Researcher: This site mixes exposed hydrophobic side chains with acidic and basic ones, so a binder must cover nonpolar surface while accommodating both charges. The target is a toxin from the Bacteroidota/Chlorobiota group.

Target sequence: MAEYKLTNKAVEDISKIWDYTFEVWSENQADKYYDELISNCQEIAENPDLRKSYEGISKQLLGMKANRHIIFYRTLSESYVEITRILHERMDLKKRITE

Starting antibody Fv: VH: EVQLVESGGGLVQPGGSLRLSCAASGFTSNVYIINWVRQAPGKGLEWVGEILILGTFHTTHYAESVKGRFTISRDDSKNSLYLQMNSLKTEDTAVYYCARQYLEIDIENGNDGPDAPWGQGTTVTVSS VL: DIVMTQTPLSLSVTPGQPASISCKSSQSVSLDDGDNYLNWVLQKPGQSPQRLIYEASKRASGVPDRFSGSGSGTDFTLKISRVEAEDVGVYYCMQDYSFPTFGQGTKLEIK

Predicted structure:
């Protein structure tokens, strides 16, 4: 029912997370992390209003913490969310999102 | 170089089923998006659905007009994607294309990126 | 869905003259960093569609520089500085900011 769409930037973010996890851990761990991130994206689509606001970074921006990352999104309609970025919590989030 | 070749089109009665294939070759990345797009006779282009490939994982999304009737799947052993079309209607009559969506990472990985060609299409006719 | 509206829907041009096609989206197709998810696609008679422009203004490989794209947000334009006979076909704008949607198409013909 509820759907999500990853932006091209969010797809690139997830690919880089996989590459890092593969280098440091294993292919199995990298695949598990994909599964976790995608499962969290589906959870966001189903419950978009129960998450933290990041309006200080950008207008109408929301986020959900997933492990060491924050999945940033906006609601486009009642049943559709856009996943804009997936960034490590220790990054300079404002700089990465707006630049 | 990336190449996409559609097949499996044909004539089918309303309410019938048909499976289209999109044979993919030349991919050097494990992250990519393939769209199915159709064009009814004398009409414009209409998005049907997508598959996002993330290594061994994938997700799919569909246009409202086909949701619940069409299913996109993958077969890695054959480097192929399928569009399973069920409960076909006369308004599903079209040429069906598979096409790669541009991603900036495709350029970095040595893929064609925005230059990847559309396939030649495969024709589906739904008629009694 | 993001509705894409093209004008004009038909265009008849004397060879060597310029042509311009407008595309408006029902909502912004730009991301926060200024990237534009707007493409121009040409379908020549009897052929499959082919991408001409991506990211609103970038030409695909092999596309002549007489084709140029501009715009941001909700308003985009494709220009052909000097129309040639090989440019005939139907031009579509398409957004891939969200699930892709296409404009109605603009049929370009030679007078």
């Amino acid at each position: 029912m509820a759907e999500y769409k990853l932006t091209n930037k969010a797809v690139e973010d997830i690919s880089k997370i996989w590459d890092y996890t593969f280098e440091v851990w294993s292919e199995n761990q990298a695949d598990k992390y994909y599964d976790e991130l995608i499962s969290n994206c589906q959870e966001i689509a189903e419950n978009p209003d129960l998450r933290k606001s990041y309006e200080g970074i950008s207008k109408q921006l929301l986020g959900m913490k997933a492990n060491r990352h924050i999945i940033f999104y906006r609601t486009l309609s009642e049943s559709y969310v856009e996943i804009t970025r997936i960034l490590h919590e220790r990054m300079d989030l404002k700089k990465r999102i707006t630049e | 170089e990336v190449q996409l070749v559609e097949s499996g089109g044909g004539l089918v009665q309303p309410g019938g089923s048909l499976r289209l294939s999109c044979a993919a070759s030349g991919f050097t990345s494990n992250v990519y998006i393939i769209n199915w797009v159709r064009q009814a006779p004398g009409k414009g282009l209409e998005w049907v659905g997508e598959i996002l490939i993330l290594g061994t994982f994938h997700t799919t999304h569909y246009a409202e007009s086909v949701k619940g009737r069409f299913t996109i799947s993958r077969d890695d052993s054959k480097n192929s994607l399928y569009l399973q079309m069920n409960s076909l209607k006369t308004e599903d009559t079209a040429v069906y294309y598979c096409a790669r969506q541009y991603l900036e990472i495709d350029i970095e990985n040595g893929n064609d990126g925005p230059d990847a060609p559309w396939g030649q299409g495969t024709t589906v006719t739904v008629s009694s | 869905d993001i509705v894409m509206t093209q004008t004009p829907l038909s265009l008849s041009v004397t060879p060597g003259q310029p042509a311009s096609i407008s595309c408006k989206s029902s909502q912004s197709v730009s991301l926060d960093d200024g990237d534009n998810y707007l493409n121009w696609v040409l379908q020549k008679p009897g052929q499959s569609p082919q991408r001409l422009i991506y990211e609103a203004s970038k030409r695909a490989s092999g596309v002549p520089d007489r084709f140029s794209g501009s715009g941001s947000g909700t308003d985009f334009t494709l220009k052909i500085s000097r129309v040639e006979a090989e440019d005939v076909g139907v031009y579509y704008c398409m957004q891939d900011y969200s699930f892709p949607t296409f404009g109605q198409g603009t049929k370009l013909e030679i007078k």

Modeller: The structures and binding outcomes are all predictions, with no measurements behind them. Binder residues carry HC or LC, for heavy or light chain, and unprefixed residues are the target's. Numbering is sequential along each chain. Each variant builds on the template, the best design so far.

Researcher: What does HC Glu104→His + LC Asp33→Lys + LC Tyr37→Gly do?

Modeller: HC Glu104's backbone hydrogen-bonds to Glu12 despite their like charges, LC Asp33 pairs with Lys9, and LC Tyr37 touches Asn8. Predicted binding is about unchanged. The backbone bond survives while those LC contacts go, so relieved repulsion may offset the losses.

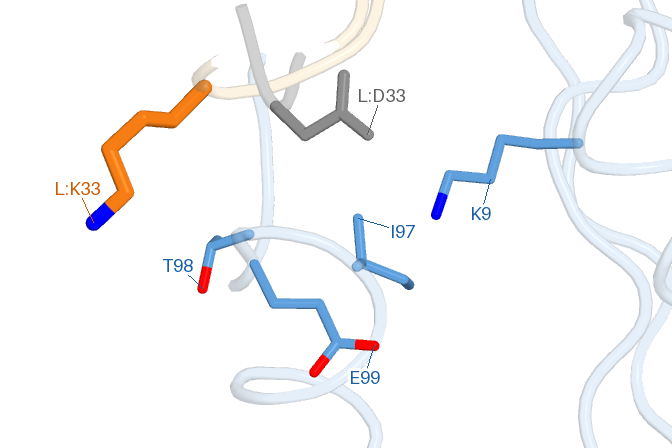
LC Asp33→Lys near Lys9 and Glu99, with the old side chain gray, the new orange and target residues blue. In every panel, a dashed line is a polar contact in that particular model; the text goes by what most predictions agree on, which may be fewer bonds.

Researcher: And HC Gln101→Arg + LC Asp96→Glu + LC Ser98→Thr?

Modeller: HC Gln101 hydrogen-bonds to Asn8 and LC Ser98 to Tyr80; LC Asp96 has no lasting partner. Predicted binding is stronger, making this the template. The arginine and the glutamate's backbone both bond to Asn8, while threonine rests against Lys5 and Thr7. Any of the three could be responsible.

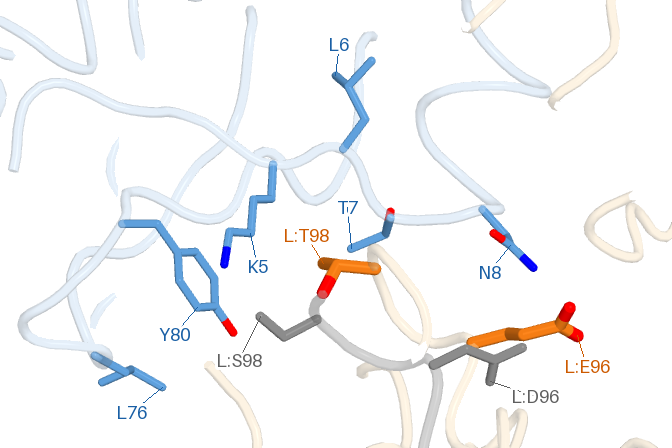
LC Ser98→Thr + LC Asp96→Glu near Lys5, Thr7, Asn8 and Tyr80.

Researcher: What about HC Tyr102→His, where the backbone bonds to Asn8?

Modeller: Predicted affinity is lower. Histidine only grazes Asn8, suggesting that the tyrosine ring helps position the loop.

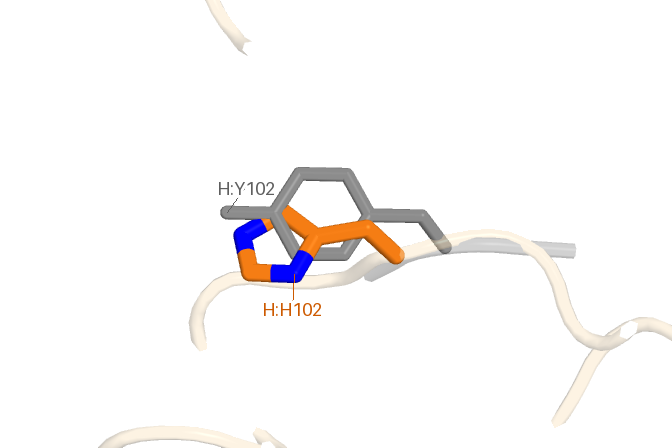
HC Tyr102→His, with no target residue near enough to draw.

Researcher: How does HC Phe57→Glu + LC Gln27→Thr + LC Leu31→Ile fare?

Modeller: HC Phe57 lies against Tyr34, Asp35 and Ile38, LC Gln27 bonds to Tyr80 and Glu82, and LC Leu31 touches Lys9. The variant comes out far behind in the prediction. Isoleucine still meets Lys9, but threonine loses the bonds, and glutamate sits beside Asp31 and Asp35, which probably repel it.

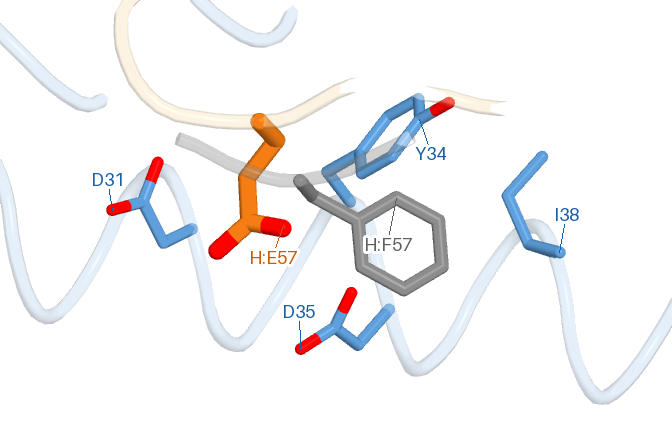
HC Phe57→Glu near Asp31, Tyr34, Asp35 and Ile38.

Researcher: And HC Val31→Tyr + HC Thr59→Val + HC Leu103→Trp?

Modeller: HC Val31 touches Ser15, HC Thr59 grazes Tyr4, and HC Leu103 meets Asn8. Predicted binding is much weaker. No reliable arrangement of the complex emerges, so crowding by the larger rings is only a guess.

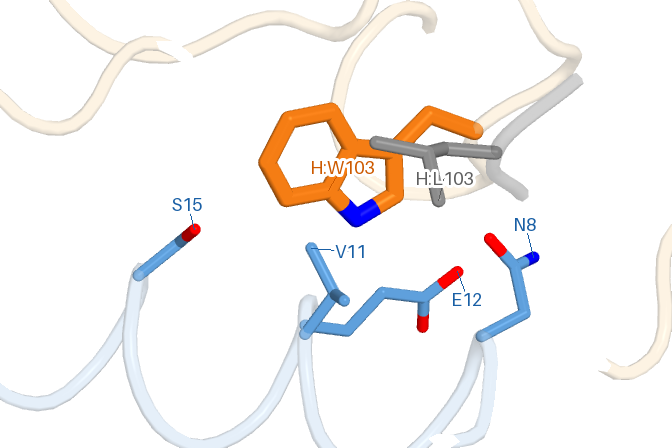
HC Leu103→Trp near Asn8, Val11, Glu12 and Ser15.

Researcher: LC Asp33 pairs with Lys9 and touches Glu99. What does LC Asp33→Glu do?

Modeller: It is predicted to destabilize the complex. Glutamate holds neither contact despite having the same charge, so side-chain length seems to matter.

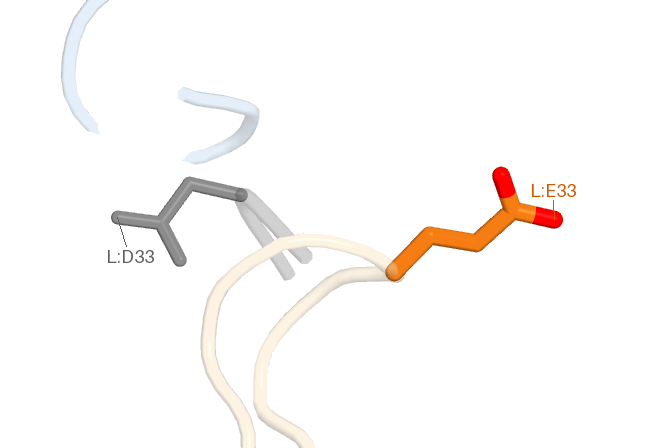
LC Asp33→Glu, with the old binder overlaid on the new pose and no target residue near enough to draw.

Researcher: What about HC Asn30→Arg, where asparagine just brushes Trp18 and Tyr34?

Modeller: Predicted affinity is higher, and the mutation is kept. Arginine lies against Trp18 and Phe22 and forms salt bridges with Asp19 and Glu23. Its long, positively tipped side chain plausibly suits aromatics bordered by acids.

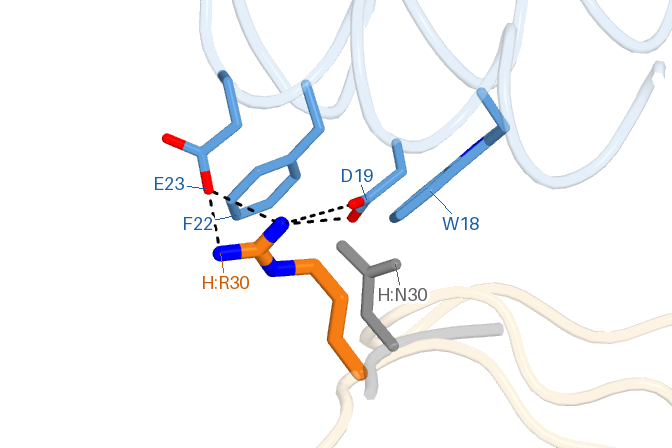
HC Asn30→Arg near Trp18, Asp19, Phe22 and Glu23, with the old binder overlaid on the new pose.

Researcher: And HC Tyr102→Gly + HC Leu103→Trp + LC Glu96→Phe?

Modeller: HC Leu103 now touches Glu12, while the other two skim Asn8. Predicted affinity is far lower. Both new rings find contacts, but glycine has none and HC Arg30 loses its salt bridges. A looser loop with added bulk may shift the binder.

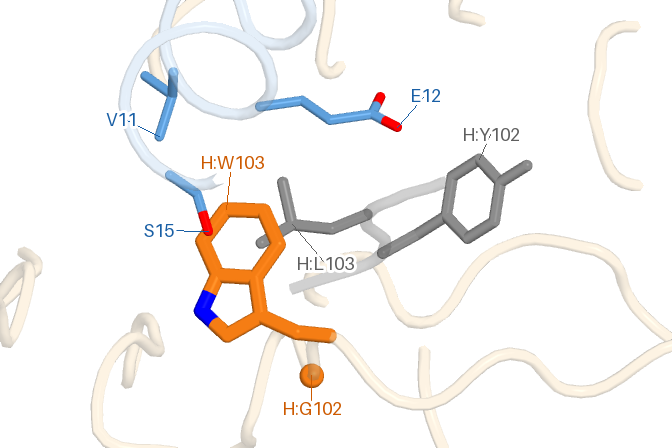
HC Leu103→Trp + HC Tyr102→Gly near Val11, Glu12 and Ser15, with the old binder overlaid on the new pose.

Researcher: HC Phe57 now rests on Asp31 and Tyr34. How does HC Phe57→Leu fare?

Modeller: It comes out ahead in the prediction and becomes the template. Leucine keeps both contacts, and HC Thr59 gains one with Tyr34, perhaps because the smaller side chain lets the loop settle closer.

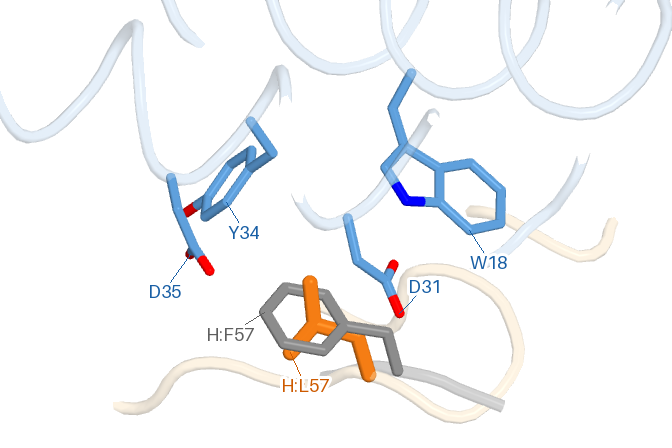
HC Phe57→Leu near Trp18, Asp31 and Tyr34.

Researcher: What about HC Leu54→Tyr + HC Ile105→His + LC Glu96→Gln?

Modeller: HC Leu54 contacts Ser15, Trp18 and Tyr34, HC Ile105 touches Lys16, and LC Glu96 grazes Asn8. Predicted binding is much weaker. Tyrosine reaches Ile14 and glutamine changes little, but histidine leaves Lys16 and HC Arg30's salt bridges break. The rings may fit this helical face poorly.

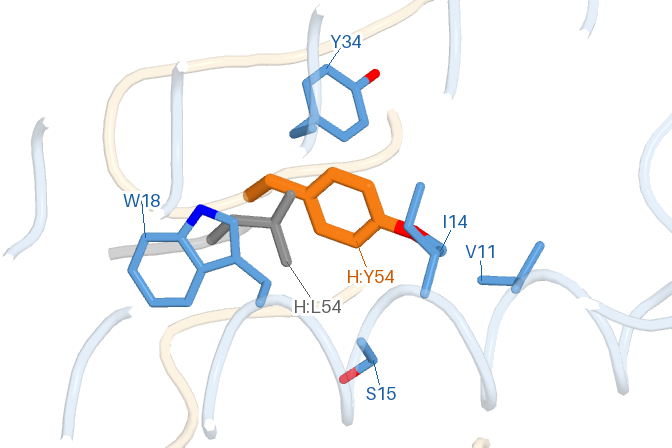
HC Leu54→Tyr near Ile14, Ser15, Trp18 and Tyr34.

Researcher: And HC Leu54→Val + HC Thr56→Ser + HC Glu104→Lys + LC Glu96→Asp?

Modeller: HC Leu54 and LC Glu96 sit as before, HC Thr56 bonds to Glu27, and HC Glu104 pairs with Lys9 while lying near Glu12. The set is predicted to stabilize the complex and is carried forward. Valine retains Trp18 and Tyr34, serine bonds to Asp31, and HC Arg30 switches to Glu27. Lysine keeps the backbone bond to Glu12 without the like charge, which may help, though no mutation is isolated.

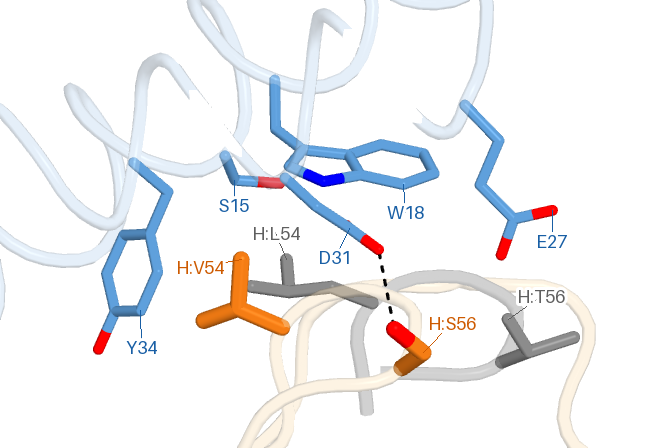
HC Leu54→Val + HC Thr56→Ser near Trp18, Glu27, Asp31 and Tyr34.

Researcher: What does HC Ile105→Thr + LC Asp32→Ser + LC Asp33→Glu + LC Phe99→Val do?

Modeller: HC Ile105 covers Glu12, Ser15 and Lys16, and LC Phe99 touches Lys5. LC Asp32 engages Ser58 and Arg74, while LC Asp33 holds Ile97 through Glu99. Predicted affinity is lower. Threonine and valine preserve their contacts, but serine shifts to Thr98 and Glu99 and glutamate nearly detaches, so losing the aspartates is the likelier cost.

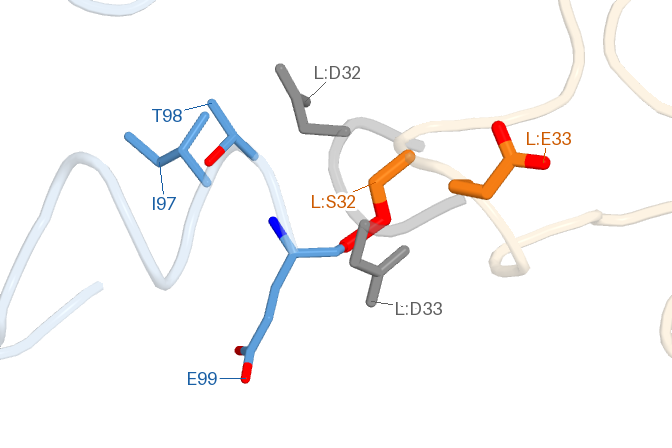
LC Asp32→Ser + LC Asp33→Glu near Ile97, Thr98 and Glu99, with the old binder overlaid on the new pose.

Researcher: And LC Asp96→Ala, where aspartate hardly reaches Asn8?

Modeller: It comes out behind in the prediction. Alanine's contact is equally faint, so the contacts do not explain this.

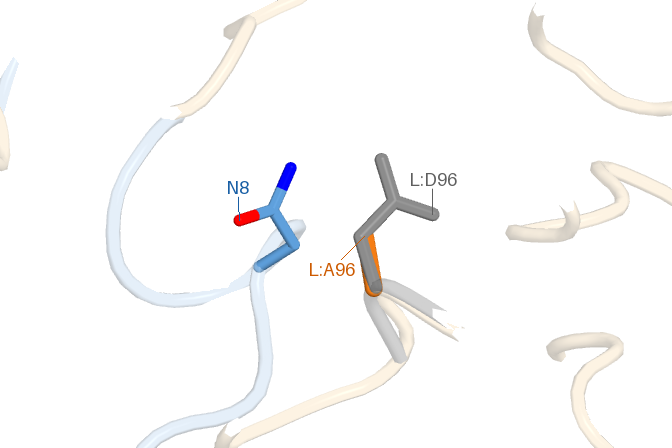
LC Asp96→Ala near Asn8.

Researcher: How about HC Ile33→Leu + HC Val54→Tyr + LC Leu31→Trp?

Modeller: HC Ile33 touches Val11, HC Val54 meets Trp18 and Tyr34, and LC Leu31 rests on Lys9. Predicted binding is far weaker. Tryptophan adds Thr7, Thr84 and Arg85 and tyrosine retains both aromatics, but leucine loosens from Val11 and HC Ser56 loses its backbone bond. Extra bulk may displace neighbouring contacts.

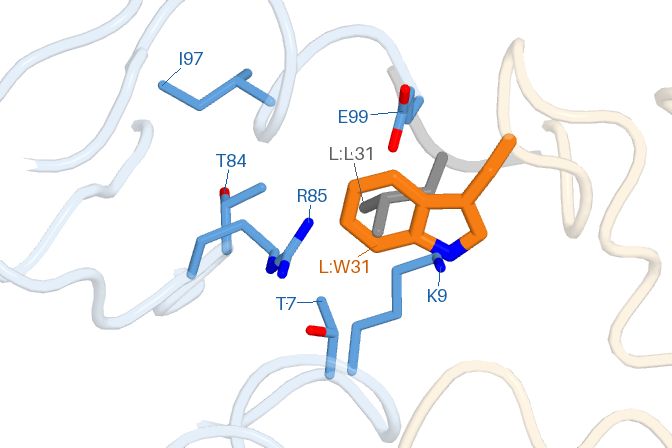
LC Leu31→Trp near Thr7, Lys9, Thr84 and Arg85.

Researcher: HC Leu103 touches Val11 and Glu12. What about HC Leu103→Ile?

Modeller: It comes out about level in the prediction, so the template stays. Isoleucine meets Asn8 and Val11, apparently an even trade.

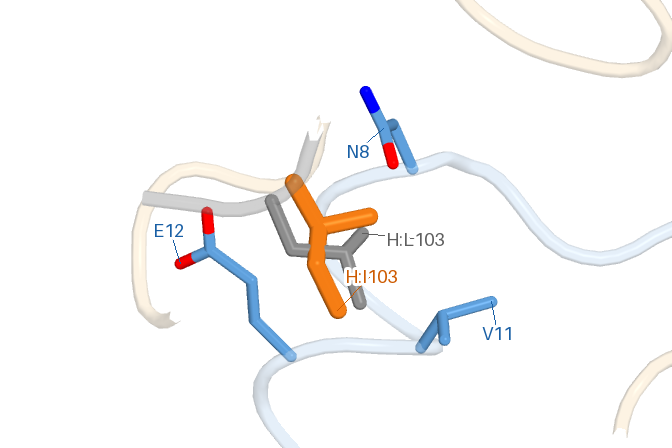
HC Leu103→Ile near Asn8, Val11 and Glu12.

Researcher: And HC Lys104→His, where the backbone bonds to Glu12?

Modeller: Predicted affinity is essentially the same, and lysine stays. Histidine makes the same bond, presumably because it needs no particular side chain.

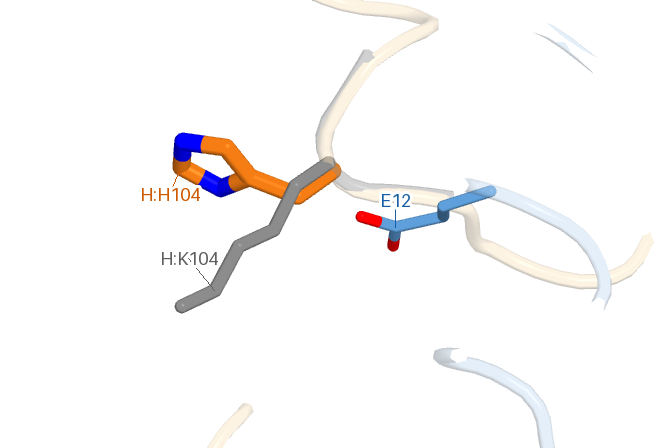
HC Lys104→His near Glu12.

Researcher: How does HC Arg30→Gln + HC Val54→Ile + HC Thr59→Leu + HC Ile105→Val fare?

Modeller: HC Arg30 engages Trp18 and Glu27, HC Val54 meets Trp18 and Tyr34, HC Thr59 brushes Tyr34, and HC Ile105 spans Glu12, Ser15 and Lys16. Predicted binding is weaker. Isoleucine keeps its partners and leucine gains Ile38, but valine loses Ser15 and glutamine lacks the Glu27 salt bridge, a plausible contributor.

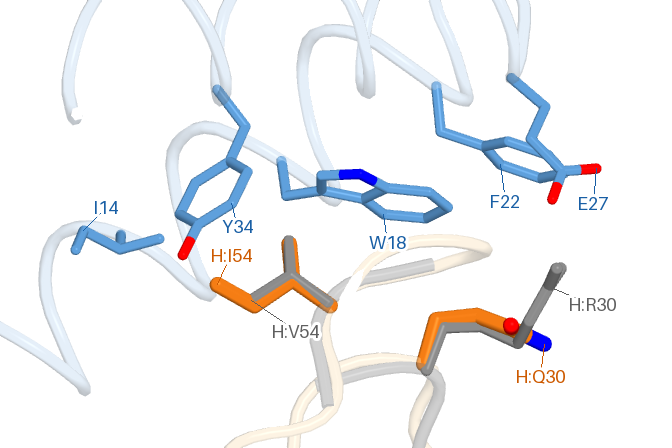
HC Val54→Ile + HC Arg30→Gln near Trp18, Glu27 and Tyr34.

Researcher: Which design is best overall?

Modeller: The one carrying HC Asn30→Arg + HC Leu54→Val + HC Thr56→Ser + HC Phe57→Leu + HC Gln101→Arg + HC Glu104→Lys + LC Ser98→Thr, with LC Asp96 restored. Its predicted binding is far stronger than the starting design's, and its interface is modelled with confidence.

Its sequence: VH: EVQLVESGGGLVQPGGSLRLSCAASGFTSRVYIINWVRQAPGKGLEWVGEILIVGSLHTTHYAESVKGRFTISRDDSKNSLYLQMNSLKTEDTAVYYCARRYLKIDIENGNDGPDAPWGQGTTVTVSS VL: DIVMTQTPLSLSVTPGQPASISCKSSQSVSLDDGDNYLNWVLQKPGQSPQRLIYEASKRASGVPDRFSGSGSGTDFTLKISRVEAEDVGVYYCMQDYTFPTFGQGTKLEIK

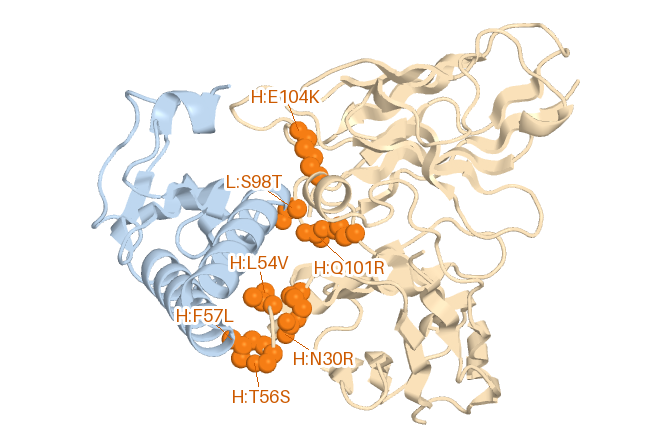
The final complex, with the target pale blue, the binder pale orange and side chains that differ from the start as orange spheres.

Researcher: What does this target want from a binder?

Modeller: Around Trp18 and Tyr34, the predictions favor arginine at HC 30 to reach nearby acids and leucine at HC 57, each supported by a single mutation. Compact valine at HC 54 and hydrogen-bonding serine at HC 56 have support only in combination.

From Asn8 to Lys16, they favor hydrogen bonds from HC Arg101 and the HC Tyr102 backbone, aliphatic side chains at HC 103 and HC 105, and lysine or histidine at HC 104. They also favor LC Thr98 against Lys5 and keeping aspartates at LC 32, LC 33 and LC 96.

They argue against lengthening LC Asp33 or swapping HC Tyr102 for histidine. An acid at HC 57 and large rings at HC 54, HC 103 or LC 31 also look worth avoiding, though that evidence comes only from combined mutations.